Researcher: The target is a bacterial Hpt domain-containing protein: MENPIASSIQHVNRARLDEIGMGDPAFTAEIIEIMLEDGATRVKNIRAACNSGFFEEAGKLAHSLKGAALNVGASELANLCAVIDETVRKRGLPCPDELVGSIEKEFTIVADELNKIKCELSA

The starting binder is a nanobody, numbered sequentially rather than by an antibody scheme: QVQLVESGGGLVQPGGRLRLSCAASGFFFIAYNLQWYRQSPGTERELVAAISRRGTDTDYGDSVKGRFTISRDNAKTTVYLEMNSLKPEDTATYYCSAKRKKDQYWGRGTQVTVSS

Modelled complex:
Amino acid sequence: MENPIASSIQHVNRARLDEIGMGDPAFTAEIIEIMLEDGATRVKNIRAACNSGFFEEAGKLAHSLKGAALNVGASELANLCAVIDETVRKRGLPCPDELVGSIEKEFTIVADELNKIKCELSA
Amino acid sequence: QVQLVESGGGLVQPGGRLRLSCAASGFFFIAYNLQWYRQSPGTERELVAAISRRGTDTDYGDSVKGRFTISRDNAKTTVYLEMNSLKPEDTATYYCSAKRKKDQYWGRGTQVTVSS
Repeated sequence: MENPIASSIQHVNRARLDEIGMGDPAFTAEIIEIMLEDGATRVKNIRAACNSGFFEEAGKLAHSLKGAALNVGASELANLCAVIDETVRKRGLPCPDELVGSIEKEFTIVADELNKIKCELSA
Repeated sequence: QVQLVESGGGLVQPGGRLRLSCAASGFFFIAYNLQWYRQSPGTERELVAAISRRGTDTDYGDSVKGRFTISRDNAKTTVYLEMNSLKPEDTATYYCSAKRKKDQYWGRGTQVTVSS
């Protein structure tokens, strides 16, 4: 029995994820697992780079995470990554702490949705 | 557009070292297993090394085991080949490859020459 409000808020585009998985549930589940691990590491490293003043590195990490986010259908995460990358690399400004926090929060939401999808693919 | 661009080849002495890099773009890098192949004139292209999507499972051709190490960096979308104790028989064009199920992409190659 689904919560109607929860089912109407999707941070992961399931159709895009199914396309990347090429209609193979086991393959899709493996890709989700890799995205969760690599994404968590990149989010942690973006925070660390911003805290240490390594803004160009933070921008490169965000650019990479944006690409991964788009491919698993996580458009809001991708948008946040694009803003970090633009702020630090194109505008030459420091990482805003608020924006890094937004990426951390959005990744948590995306990870929860990806885990639910992975569990469904195993059933 | 899909690109795999190898670099780091060159001329080295026997016993020397090289590190090859392959920068990837235009496809979802983390969904692909990655490989290095090599080919000498007049021979068939042969597998040198392979690495899984997670980066935890590797495989090597018999003639390079213990001397070469494959690795991947998903954040940089790059695969590497560390080559140690190089021998004249390692002389070849080295190609980067990315494979997902039946899809496979190839780079243009980088030349490695091991000579006195």

What does the site look like?

Modeller: It is mostly helical, with hydrophobic target residues F27, I31, I34 and M35 alongside several acidic ones. The binder's CDR1 meets it through F28, I30 and A31. In CDR2, R53 and R54 form salt bridges with target E30 and E33, while CDR3 contributes R100 and K101. All structures and outcomes here are computed, not measured.

Researcher: What does A31F+N33A+T56R do?

Modeller: Predicted affinity is lower than the starting design's. Binder A31 rested against target I31, while N33 in CDR1 and T56 in CDR2 had no stable contacts. The mutant has no reliable pose to explain the loss.

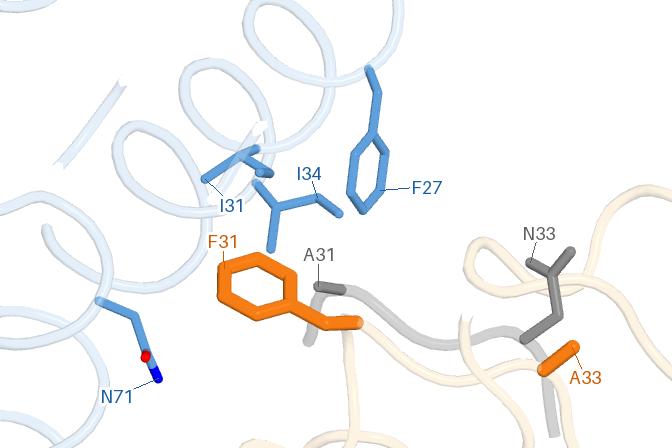
A31F+N33A with target F27, I31 and I34, showing old side chains in gray, new ones in orange and target residues in blue. Only one of the repeated predictions is pictured each time, with dashes for its possible hydrogen bonds; only those that persist from model to model count as bonds in the text.

Researcher: And I30P+R53Q+K101G+Q104E?

Modeller: Predicted binding is weaker, so the starting design stays. Binder I30 touched target I34 and M35, R53 and K101 paired with target E30 and D24, and Q104 in CDR3 made no lasting contact. Removing those positive charges may hurt, but the new pose is uncertain.

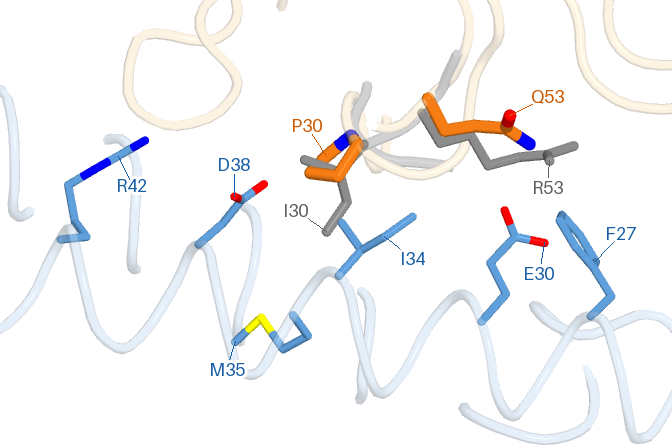
I30P+R53Q with target E30, I34 and M35.

Researcher: What about I30P+A31F+R100L?

Modeller: This is a far better predicted binder and becomes the best design so far. Where alanine reached only target I31, binder F31 also reaches I34, M35, A68 and N71, plausibly filling a hydrophobic hollow with its ring. Binder P30 lies against target D38 instead of I34 and M35, and L100 keeps arginine's contact with target F27 but loses M22.

The pose shifts too: binder F28 leaves target I20, I31 and N71 for D38, R42 and S64. No substitution can take the credit alone, and both I30P and A31F appeared in poorer mutants, so context seems to matter.

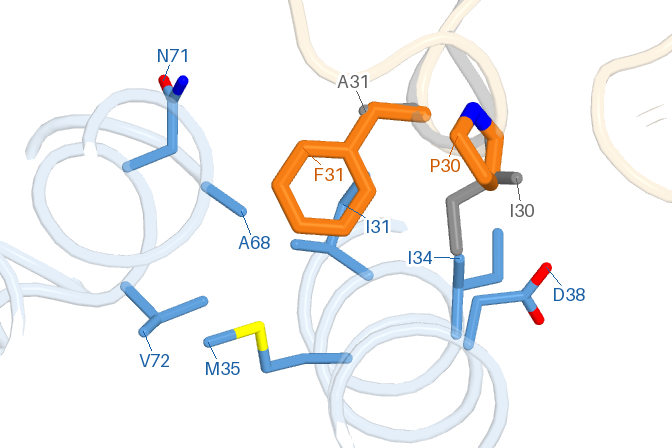
A31F+I30P with target I31, M35 and D38, the old binder overlaid on the new pose.

Researcher: From there, what does F31W+R53V+L100N do?

Modeller: Predicted affinity is much lower, and no dependable pose emerges. Tryptophan may crowd the space binder F31 occupied, valine cannot keep R53's salt bridge to target E30, and asparagine is a polar replacement for the leucine against target F27.

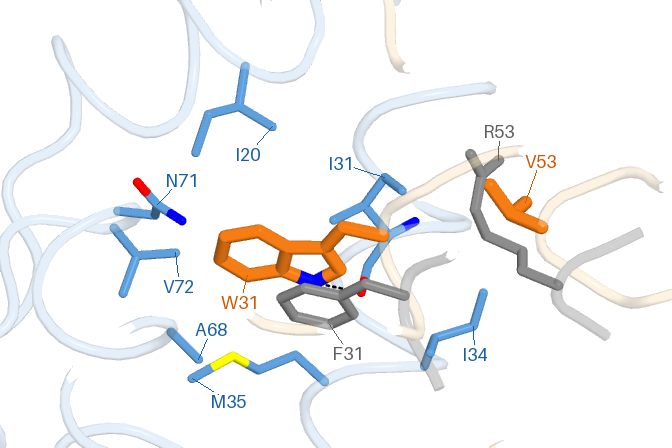
F31W+R53V with target I31, I34 and M35.

Researcher: How does N33A+R53Q+T56R+K101G fare?

Modeller: Predicted binding is stronger, making this the best design so far. Binder Q53 stays against target I34 but gives up F27 and the E30 salt bridge. Binder K101 lay against target F27, whereas glycine only grazes I20 and M22. Meanwhile binder L100 gains target I20 and N71, perhaps because a flexible neighbour lets it settle. Binder positions 33 and 56 make no stable contact before or after. All four substitutions appeared in poorer mutants earlier, so their value probably depends on the surrounding sequence.

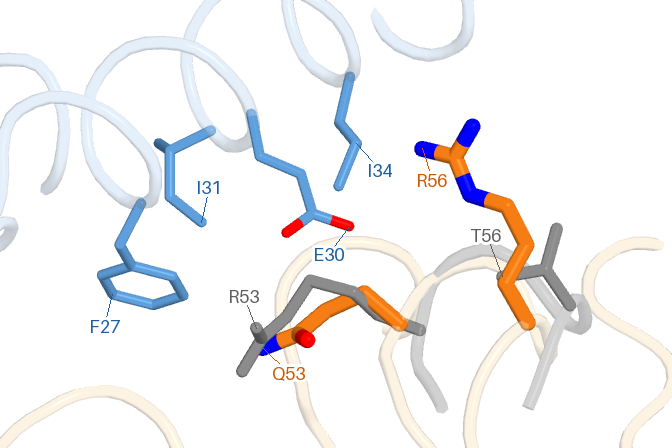
R53Q+T56R with target F27, E30 and I34.

Researcher: Building on that, what about F28Q+P30F+Q53Y+L100Q?

Modeller: It is a far poorer predicted binder, with no trustworthy pose. Glutamines replace binder F28, against target R42 and A68, and L100, against target I20, F27 and I31, probably sacrificing nonpolar packing. The new rings may also crowd target D38 and I34.

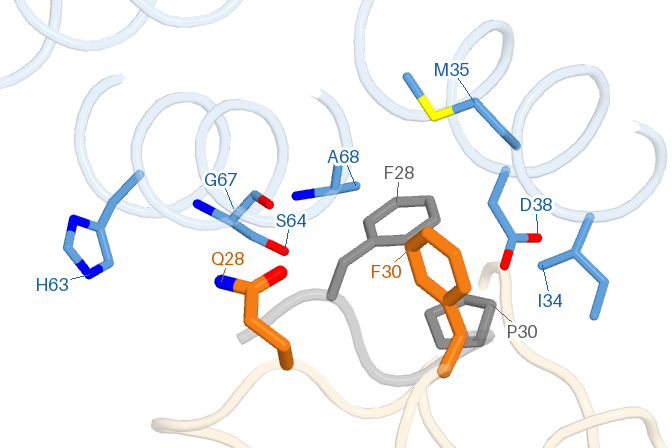
F28Q+P30F with target D38, S64 and A68.

Researcher: And F27M+F28M+F31W, all in CDR1?

Modeller: Predicted binding is much weaker. Binder M27 loses a faint contact with target S64, and M28 trades target S64 for M35. Binder W31 keeps phenylalanine's partners and adds a hydrogen bond to the backbone of target I31. However, binder P30 and Q53 lose target D38 and I34, and salt bridges rearrange. The larger ring may displace its neighbours, though the contacts do not clearly explain so large a drop.

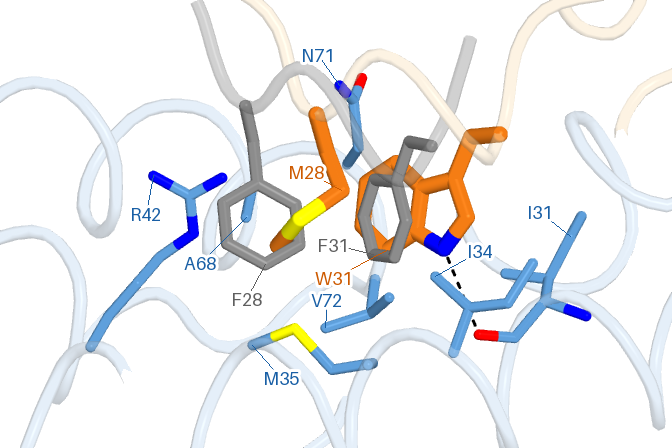
F31W+F28M with target I31, M35 and R42.

Researcher: What happens with G26N+F28T+P30V+Q53Y?

Modeller: These substitutions are expected to reduce affinity sharply. Binder G26 only brushed target H63, while P30 and Q53 met target D38 and I34. Threonine probably cannot span target D38, R42, S64 and A68 as F28 did, but the mutant's placement is unresolved.

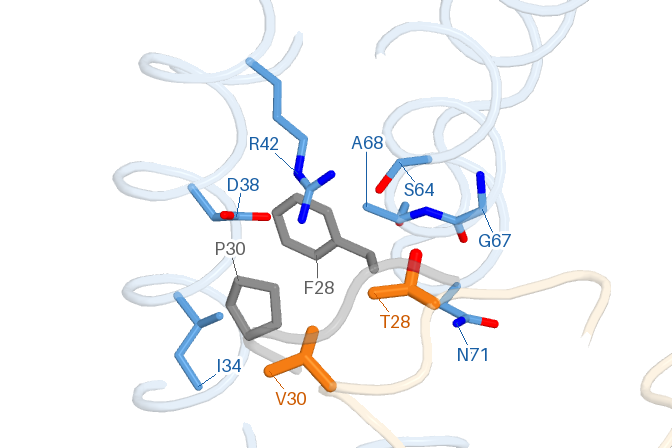
F28T+P30V with target D38, R42 and S64.

Researcher: How about P30N+F31W+R56W?

Modeller: Predicted affinity is far lower, without a credible pose. Binder R56 had no steady partner, so the CDR1 changes are likelier causes: asparagine loosens the backbone beside target D38, and tryptophan adds bulk against target I31 and M35.

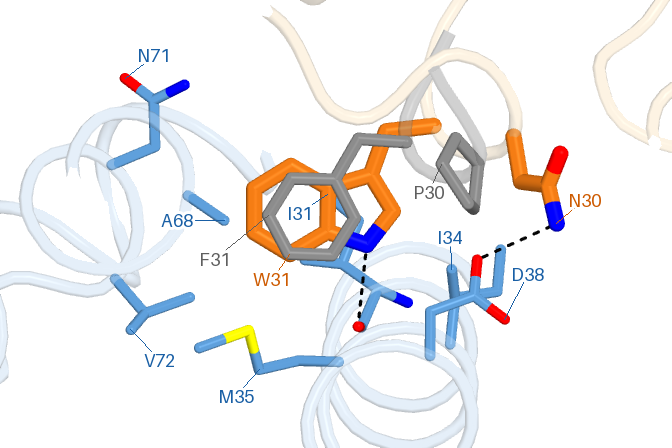
F31W+P30N with target I31, M35 and D38.

Researcher: What does F28K+Y32I+R56Y give?

Modeller: A much poorer predicted binder, which cannot be placed reliably. Lysine puts a positive charge where binder F28 lay against target R42, inviting repulsion. Binder Y32 only skimmed target N71, though it might support CDR1, and R56 had no contact to lose.

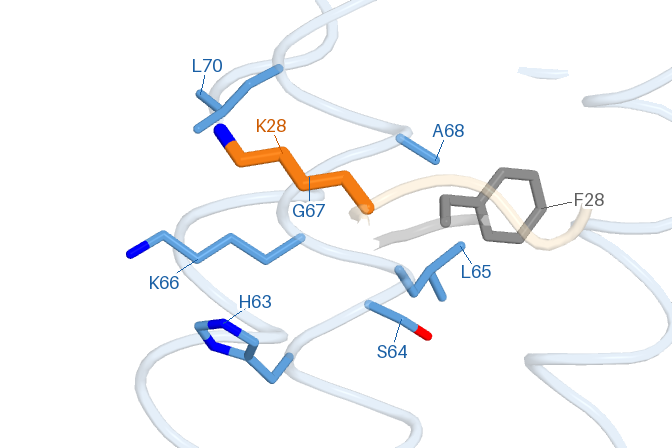
F28K overlaid on the earlier pose, with target H63, S64 and A68.

Researcher: And G26E+F27N+K102E?

Modeller: Predicted binding is far weaker, and the pose is uncertain. Binder G26 and F27 grazed target H63 and S64, and K102 in CDR3 leaned on target M22. Such modest contacts explain little, although added negative charge may suit this acidic site poorly.

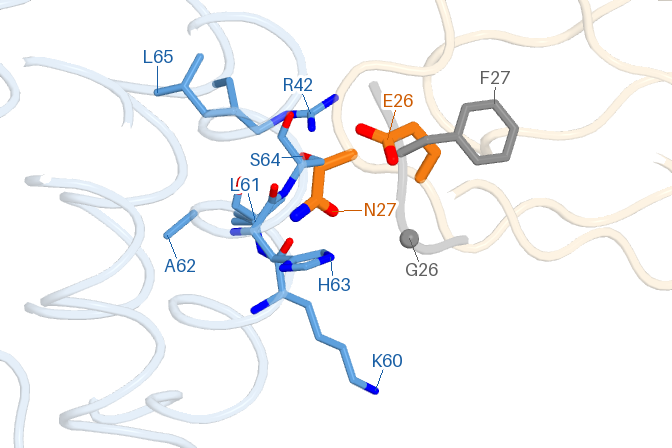
F27N+G26E overlaid on the earlier pose, with target R42, H63 and S64.

Researcher: What about G26D+F28W+P30K+R54P?

Modeller: Predicted affinity is much lower, and the binder shifts. Its W28 takes over target M35, A68 and N71 from F31, which moves toward target F27 and E30. Binder K30 gains a salt bridge to target E30, but P54 loses the one to E37, and D26 has no stable partner. The two aromatic side chains may be competing for one hollow.

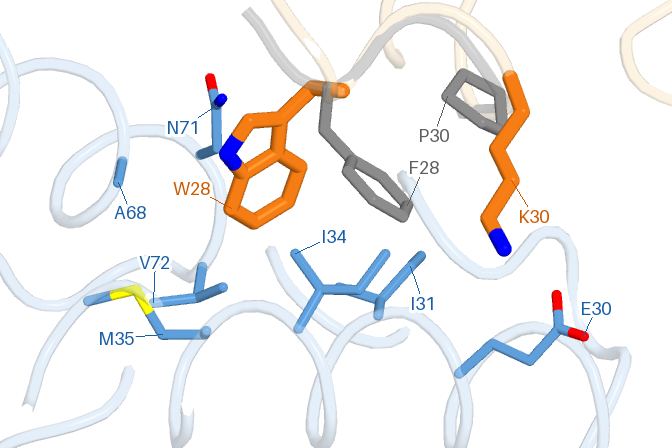
F28W+P30K with target E30, M35 and A68, the old binder overlaid on the new pose.

Researcher: How does P30E+R56Q+L100E+K102M do?

Modeller: It is expected to reduce affinity greatly. No pose is dependable, but glutamate at binder position 30 could repel target D38, and at 100 it would bring charge among target I20, F27 and I31. The other substitutions remove positive charges, including the lysine beside target M22.

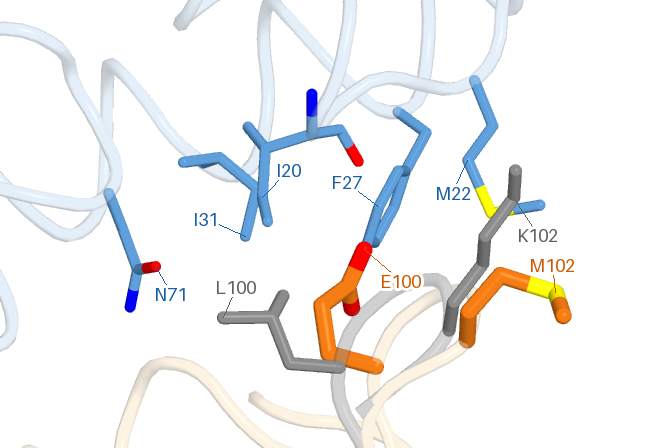
L100E+K102M overlaid on the earlier pose, with target I20, M22 and F27.

Researcher: And G26F+F28K+R54G?

Modeller: This mutant is a far poorer predicted binder with no settled pose. Lysine again replaces the ring beside target R42, glycine removes binder R54's salt bridge to target E37, and phenylalanine adds bulk near target H63. Any of these could contribute.

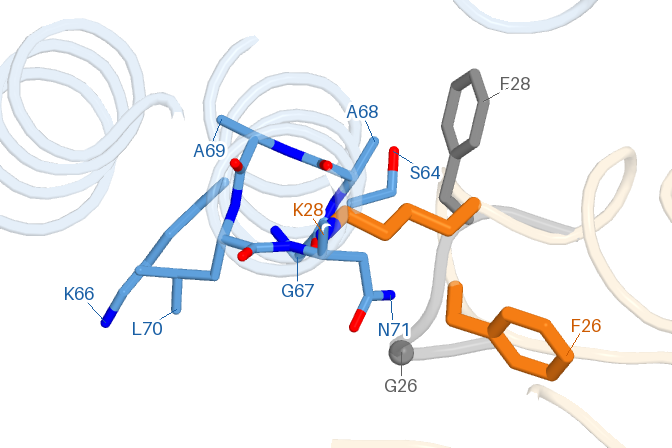
F28K+G26F overlaid on the earlier pose, with target S64, A68 and N71.

Researcher: What comes of F28L+P30Y+G101F?

Modeller: Predicted binding is much weaker, and the geometry is unclear. Leucine keeps binder position 28 hydrophobic but lacks the flat face that met target R42. The new rings may not fit where proline touched target D38 and glycine brushed target I20 and M22.

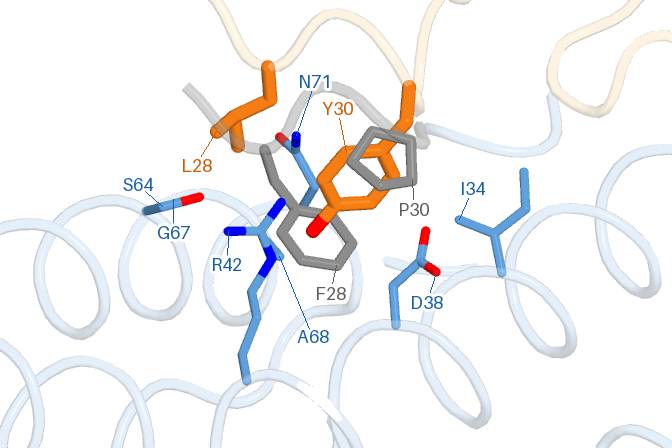
F28L+P30Y with target D38, R42 and A68.

Researcher: How about F27I+F28V+P30L+R54M?

Modeller: Predicted affinity is far lower, with no convincing pose. Aliphatic side chains replace the binder's rings near target S64, R42 and D38, and methionine cannot form a salt bridge with target E37. Hydrophobicity alone seems insufficient.

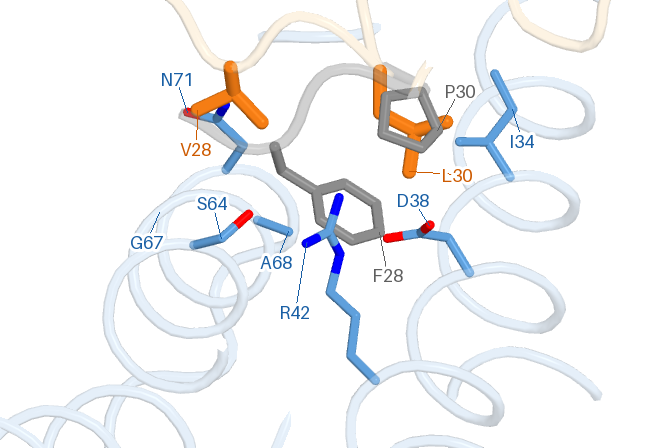
F28V+P30L with target D38, R42 and S64.

Researcher: And P30Y+R54N+G101V?

Modeller: Predicted binding is much weaker, even with binder F28 and F31 intact. The pose is unreliable, but tyrosine may crowd target D38, asparagine lacks the charge that paired with target E37, and valine may restrict CDR3 near target I20 and M22.

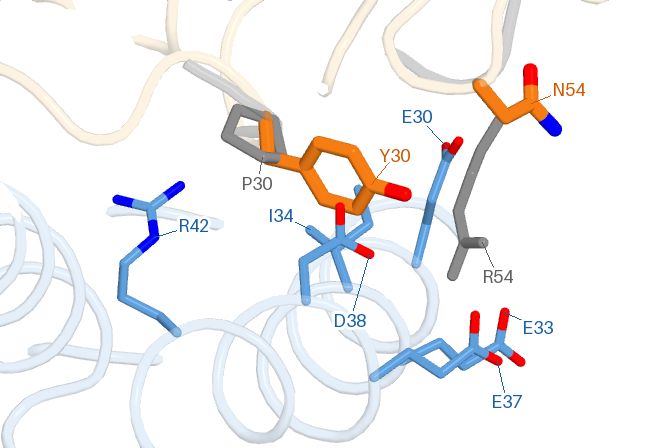
R54N+P30Y overlaid on the earlier pose, with target E33, E37 and D38.

Researcher: Which design is best overall?

Modeller: The one carrying I30P+A31F+R100L and N33A+R53Q+T56R+K101G: QVQLVESGGGLVQPGGRLRLSCAASGFFFPFYALQWYRQSPGTERELVAAISQRGRDTDYGDSVKGRFTISRDNAKTTVYLEMNSLKPEDTATYYCSAKLGKDQYWGRGTQVTVSS

Its predicted affinity is far higher than the starting design's, and its modelled interface is moderately confident.

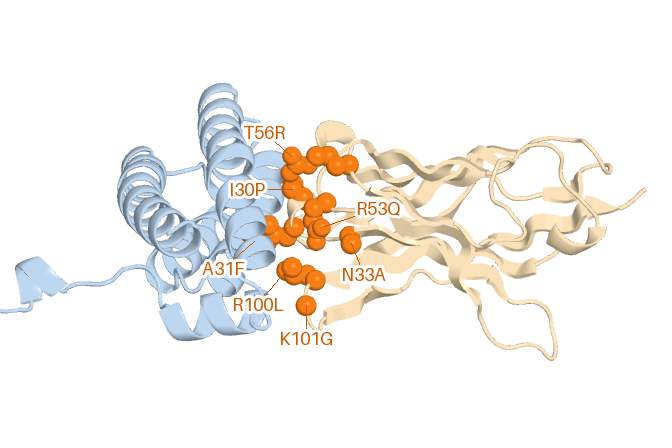
The whole final complex, with the target pale blue, the binder pale orange and side chains that differ from the start as orange spheres.

Researcher: What does this target want from a binder?

Modeller: The predictions favor phenylalanine at binder position 31, against target I31, I34, M35, A68, N71 and V72, and another at 28, across target D38, R42, S64 and A68. They favor a compact proline at 30 beside target D38, and a hydrophobic leucine at 100 against target I20, F27 and I31, with glycine next to it. Around this core, binder Q53 meets target I34, a positive R54 pairs with target E37, and K102 rests on target M22.

Mutants that replace binder F28, enlarge F31 to tryptophan, exchange P30, put polar residues in place of L100 or remove R54's charge all have weaker predicted binding. Those are the changes to avoid, though each came with other substitutions, so its individual cost remains an inference.